User: Which surface of this bacterial SET domain protein-lysine N-methyltransferase does my 77-residue minibinder cover?

Target: MIRVFEGIEVRSSDIEGVGVFAARRFEPGERILRFDHSDPLGPDRPQRPDLGEREVYVDQIAGGVQVYLPAPGRHVNSSCDPSARVRWDDGECWAVAYRVIEPGEEITVDYVIATHGEEAQECRCGASRCRGVIPGSVFDLGDAWLREYEPLMAEWFIRENLPEYLAMCDRLGIRPRV

Starting binder: MVLQYKKGGLRIIGEKRGSKRIVVRIYVKEDGKAINIRAILRKKSKNYKKLEEKIKGLSPETRKEILKVVEKFRKMI

Expert: Mostly loops: the binder's strands cover target Pro43, Pro46 and Pro49, plus acidic residues including Glu55, Glu118 and Glu119. All structures and outcomes here are computed, not measured, so real binding may differ.

User: Any binding benefit from V2I/Q4H? Binder Val2 and Gln4 touch target Pro49, and Gln4 hydrogen-bonds to target Asp50.

Expert: None; it's a predicted liability. Ile2 keeps its contact, but His4 only grazes the proline and loses the hydrogen bond, a plausible cause.

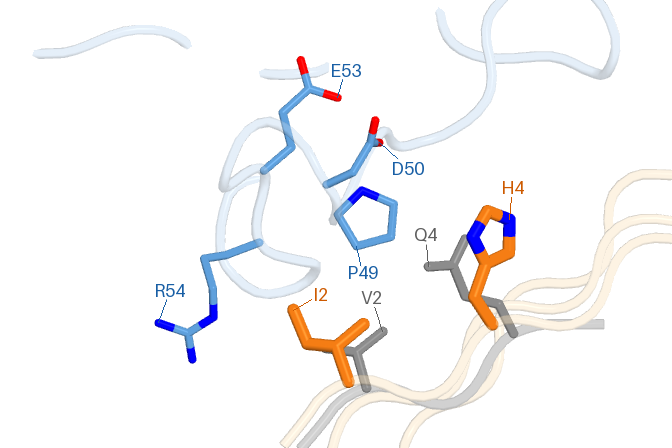
V2I/Q4H near target Pro49 and Asp50, with old side chains gray, new ones orange and target residues blue. Here and below, any dashes link polar atoms that lie close in one sampled model; the text goes by what most predictions agree on, which may be fewer bonds.

User: Say whether R17M/V28R hurts or helps. Binder Arg17 salt-bridges target Glu55; Val28 grazes target Pro43.

Expert: It helps in the predictions, becoming the baseline. Met17 has no steady partner, Arg28 still only grazes, and binder Arg21 gains a salt bridge to target Glu119. Other contacts disappear, leaving the cause unclear.

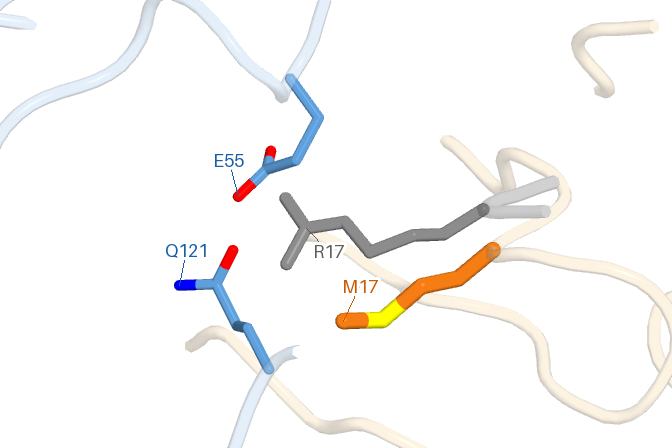
R17M near target Glu55 and Gln121.

User: Would Y27F/I40A hurt the grip? Binder Tyr27 rests on target Gly42, Pro43 and Pro46 and hydrogen-bonds to Gln47's backbone; Ile40 brushes target Glu119.

Expert: No, the modelled grip improves, so both swaps stay. Phe27 trades the hydrogen bond for packing against target Leu41 and Gln47, while Ala40 remains peripheral. This patch may prefer a nonpolar ring, though either swap could contribute.

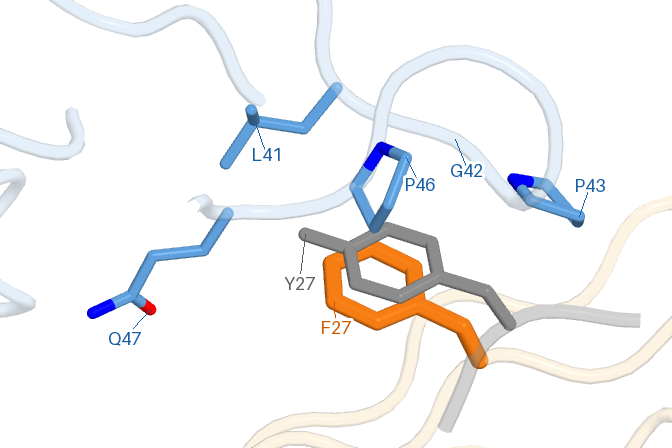
Y27F among target Leu41, Pro43, Pro46 and Gln47.

User: Does F27Y/N36T hold the target more firmly than the baseline? Binder Phe27 covers that proline patch; Asn36 skims target Leu41, Gly42 and Gln66.

Expert: No, less firmly, by prediction. Tyr27 regains its hydrogen bond but loses the extra packing, and Thr36 makes only glancing contacts. That again suggests packing outweighs the hydroxyl.

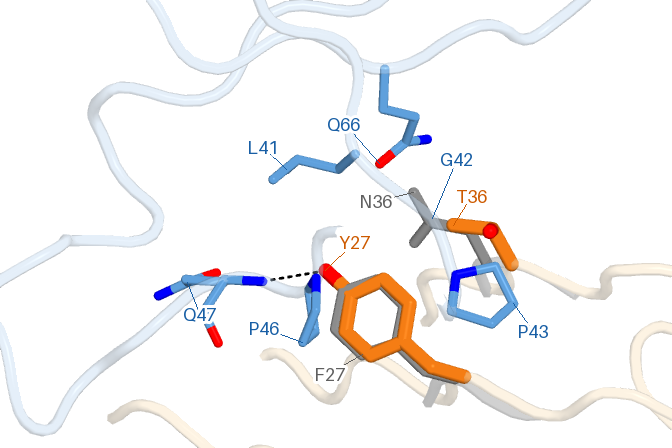
F27Y/N36T near target Leu41, Gln47 and Gln66.

User: What happens with R25S/F27V? Besides the ring, it replaces binder Arg25, which salt-bridges target Glu55 and hydrogen-bonds to target Gln66.

Expert: Predicted binding falls sharply, with no reliable placement. Both replacements are probably too short to reach the old partners.

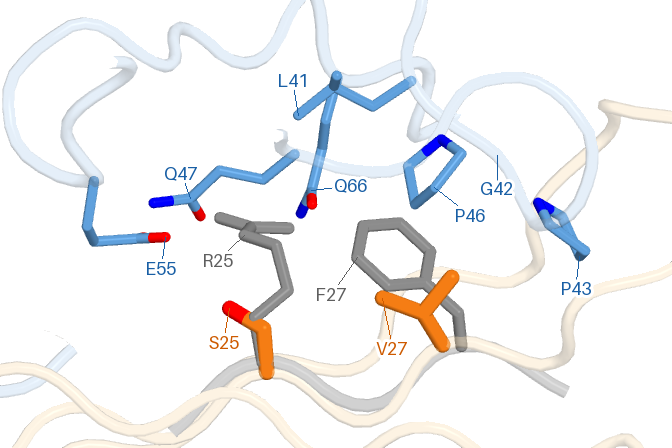
R25S/F27V overlaid on the baseline pose, near target Pro46, Glu55 and Gln66.

User: Does R25I/F27S, at those same contacts, make a weaker binder?

Expert: Yes, far weaker in the model, which finds no convincing pose. Isoleucine cannot pair with an acid, and serine offers the prolines little surface; both may matter.

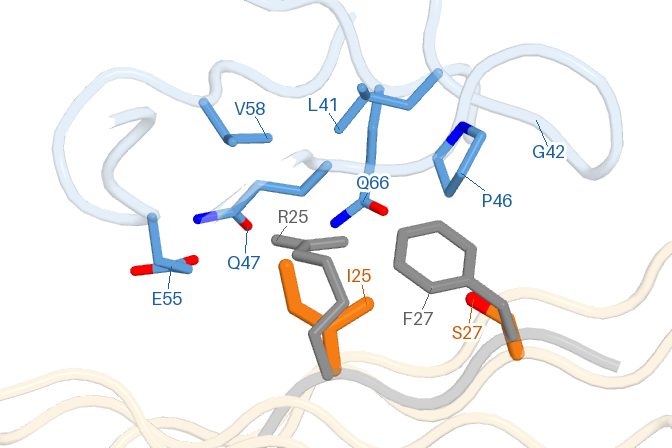
R25I/F27S near target Pro46, Glu55 and Val58.

User: Any benefit from R11I/R28K? Binder Arg11 lies against target Pro46; Arg28 grazes target Pro43.

Expert: No predicted benefit, no harm, so the baseline stands. Both contacts persist, suggesting position 11 can pack without a charge.

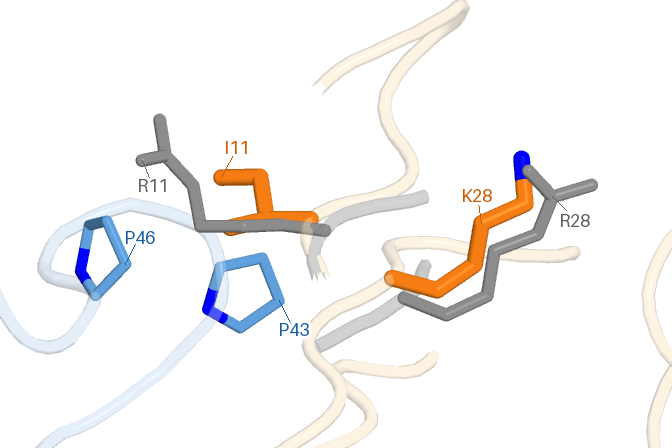
R11I/R28K beside target Pro43 and Pro46.

User: Does Q4M/V23I hurt or help? Binder Gln4 contacts target Pro49 and Asp50; Val23 meets target Glu55.

Expert: It hurts predicted binding. Both replacements keep the packing, but methionine cannot donate the hydrogen bond to target Asp50, which may explain the decline.

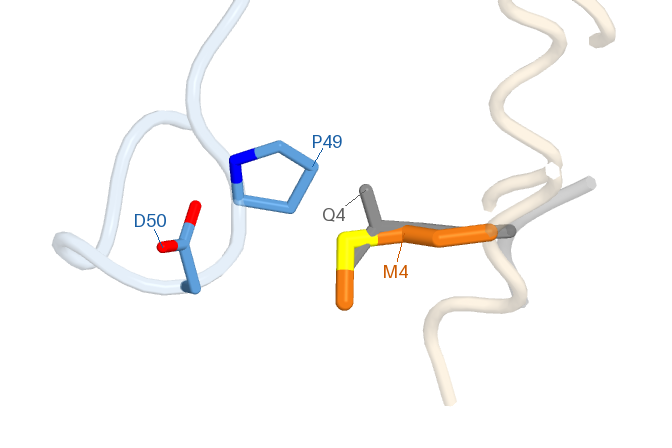
Q4M beside target Pro49 and Asp50.

User: Would E15Y/F27W hurt the grip? Binder Glu15 salt-bridges target Arg54 and hydrogen-bonds to target Glu55's backbone; Phe27 covers the proline patch.

Expert: Yes, computed binding weakens greatly, and the pose is uncertain. Tyrosine removes the charge pairing, and tryptophan may be too bulky.

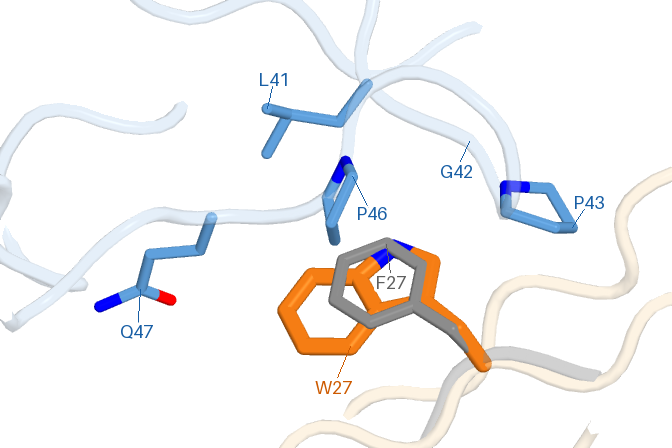
F27W overlaid on the baseline pose, near target Leu41, Pro43 and Pro46.

User: Does R11L/E15N bind more firmly? Binder Arg11 touches target Pro46, while Glu15 holds target Arg54 and Glu55.

Expert: No, far less firmly in the model. The binder shifts: Leu11 meets target Pro43, Asn15 merely brushes target Gln47 and Pro49, and binder Gln4 and Ile13 lose packing. Despite new contacts elsewhere, losing Glu15 may unanchor the sheet.

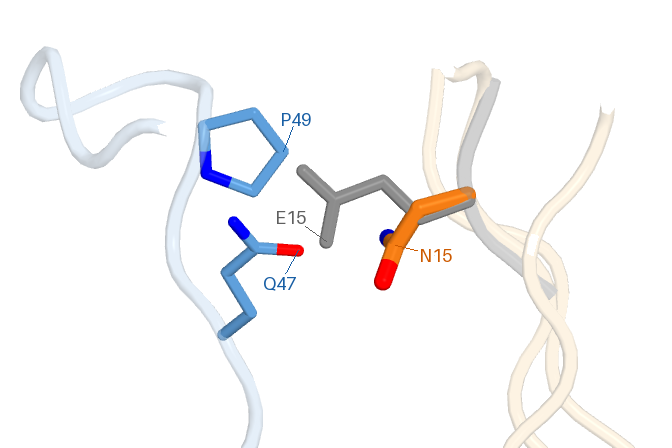
E15N near target Gln47 and Pro49, with the old binder overlaid on the new pose.

User: What happens with I13M/R28I? Binder Ile13 sits against target Gln47 and Pro49; Arg28 skims target Pro43.

Expert: Expected binding drops steeply. The replacements keep those contacts, though binder Phe27 loses target Gln47. That small difference doesn't readily explain the drop.

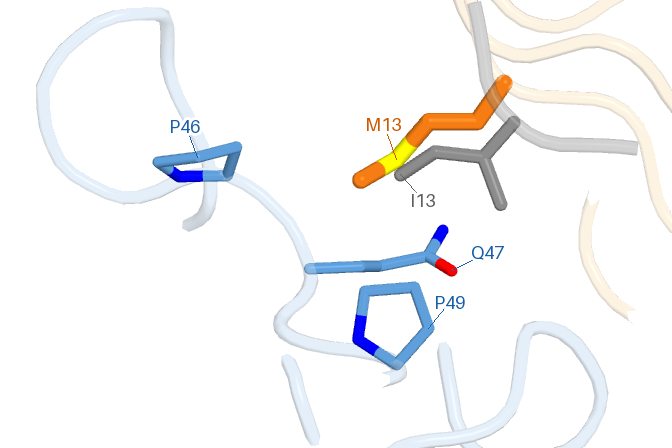
I13M near target Pro46, Gln47 and Pro49.

User: Is the F27M/R38Q mutant weaker? Binder Phe27 covers the prolines; Arg38 salt-bridges target Glu55, Glu118 and Glu119.

Expert: Yes, much weaker by prediction, with no trustworthy pose. Losing both a flat ring and a charge facing three acids is the likely reason.

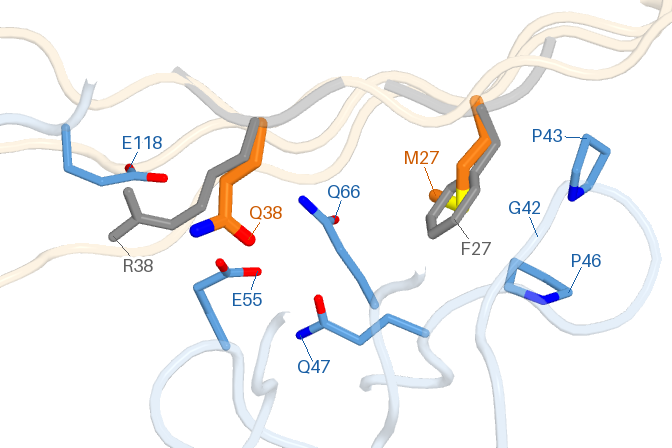
F27M/R38Q overlaid on the baseline pose, near target Pro46, Glu55 and Glu118.

User: Any benefit from E15Q/F27M? The old residues hold target Arg54, Glu55 and the proline patch.

Expert: None; it's a severe predicted liability, and placement is unresolved. Glutamine cannot form the salt bridge, and flexible methionine probably replaces the ring poorly.

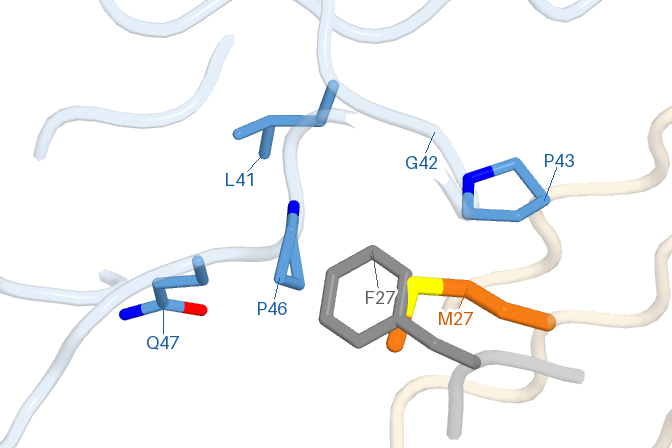
F27M near target Pro43, Pro46 and Gln47.

User: Say whether Q4N/M17P hurts or helps. Binder Gln4 contacts target Pro49 and Asp50; in this baseline, Met17 touches target Val56.

Expert: It hurts badly in the predictions, leaving no dependable pose. Asparagine may fall short of the aspartate, and proline may disrupt the binder's second strand.

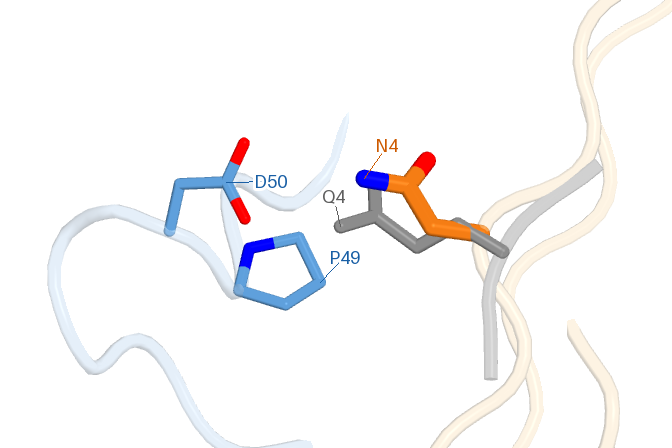
Q4N overlaid on the baseline pose, beside target Pro49 and Asp50.

User: Would E15H/A34S hurt the grip? Binder Glu15 engages target Arg54 and Glu55; Ala34 rests on target Pro43.

Expert: Yes, modelled binding is far weaker, with no settled arrangement. Histidine presumably forfeits the salt bridge, while serine adds polarity against a proline.

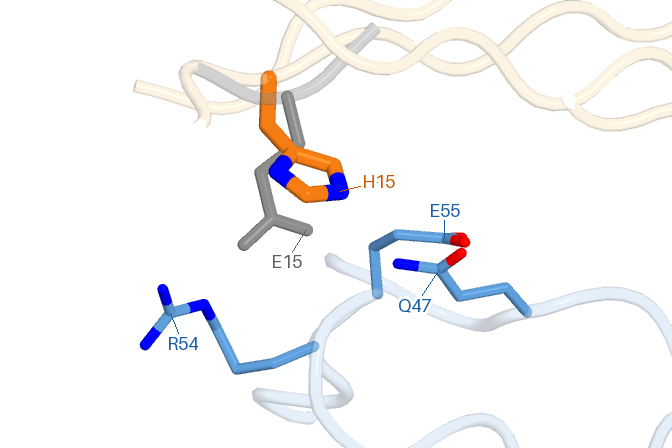
E15H overlaid on the baseline pose, near target Gln47, Arg54 and Glu55.

User: Does V2I/M17R bind more firmly than the baseline? Binder Val2 touches target Pro49, and Met17 target Val56.

Expert: Yes, more firmly by prediction, and both swaps carry forward. Ile2 keeps the proline contact, Arg17 grazes target Gln121, and binder Glu15 regains a hydrogen bond to target Gln47. Position 17 has now changed both ways in improved mutants, and V2I appeared in a poorer one, so credit is uncertain.

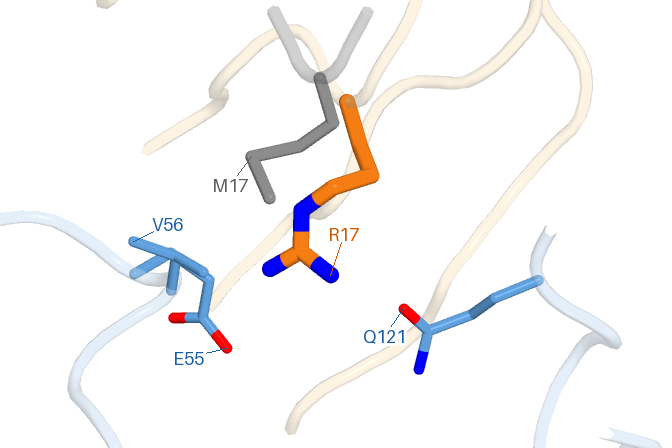
M17R near target Glu55, Val56 and Gln121.

User: What happens with F27Q/N36F? Binder Phe27 covers the proline patch; Asn36 now hydrogen-bonds to target Leu41's backbone.

Expert: Predicted binding plunges. Gln27 scarcely reaches target Gly42 and Pro46. Phe36 packs against target Leu41 and Gln66, and binder Arg17 pairs with target Glu55, apparently without compensating.

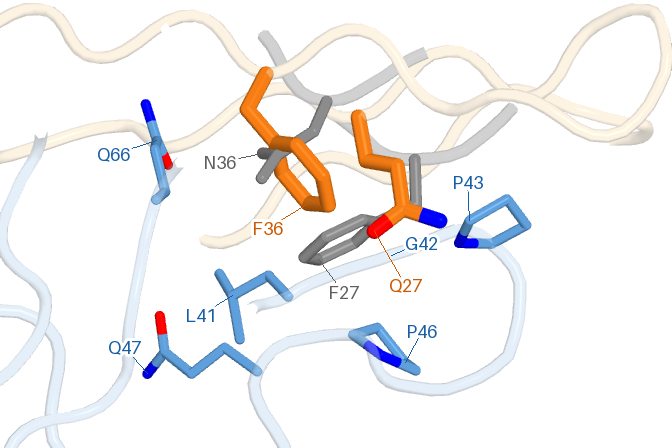
F27Q/N36F near target Leu41, Pro46 and Gln66.

User: Does F27M/I35L make a weaker binder? Binder Phe27 spans the same patch; Ile35 brushes target Pro43.

Expert: Yes, far weaker, as computed. Met27 keeps only target Pro46, Leu35 has no stable contact, and binder Asn36 loses its hydrogen bond. Reduced coverage of the patch is the likeliest cause.

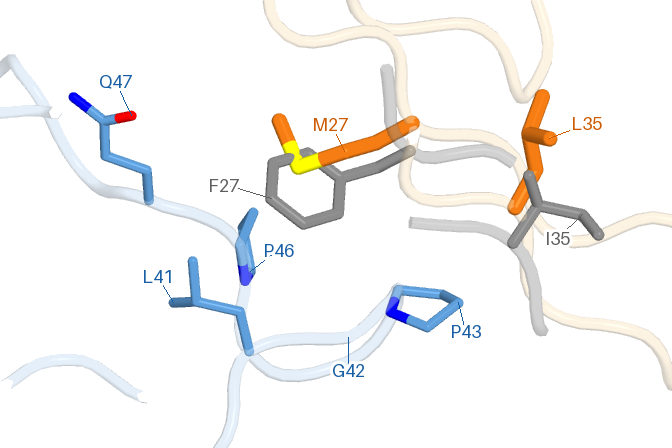
F27M/I35L near target Leu41, Pro43 and Pro46.

User: Which design is best overall?

Expert: The one carrying V2I/Y27F/V28R/I40A, with Arg17 restored: MILQYKKGGLRIIGEKRGSKRIVVRIFRKEDGKAINIRAALRKKSKNYKKLEEKIKGLSPETRKEILKVVEKFRKMI

It is predicted to bind far better than the start, with a confidently modelled interface.

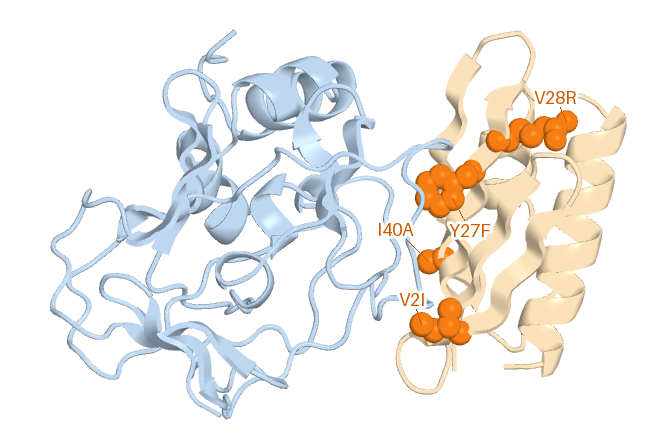
The final complex, with the target pale blue, the binder pale orange and side chains differing from the start as orange spheres.

User: What does this target want from a binder?

Expert: The predictions favor phenylalanine at binder position 27, spread across target Leu41, Gly42, Pro43, Pro46 and Gln47. Around it they favor complementary charges: binder Glu15 against target Arg54, and binder Arg25 and Arg38 against target Glu55, with Arg38 also reaching target Glu118. Binder Ile2 and Ile13 supply nonpolar packing on target Pro49, while binder Gln4 donates a hydrogen bond to target Asp50.

They disfavor replacing that ring, neutralizing those charges, removing Gln4's hydrogen bond or putting proline in the second strand. Because every mutant pairs two swaps, each preference for a single position remains an inference.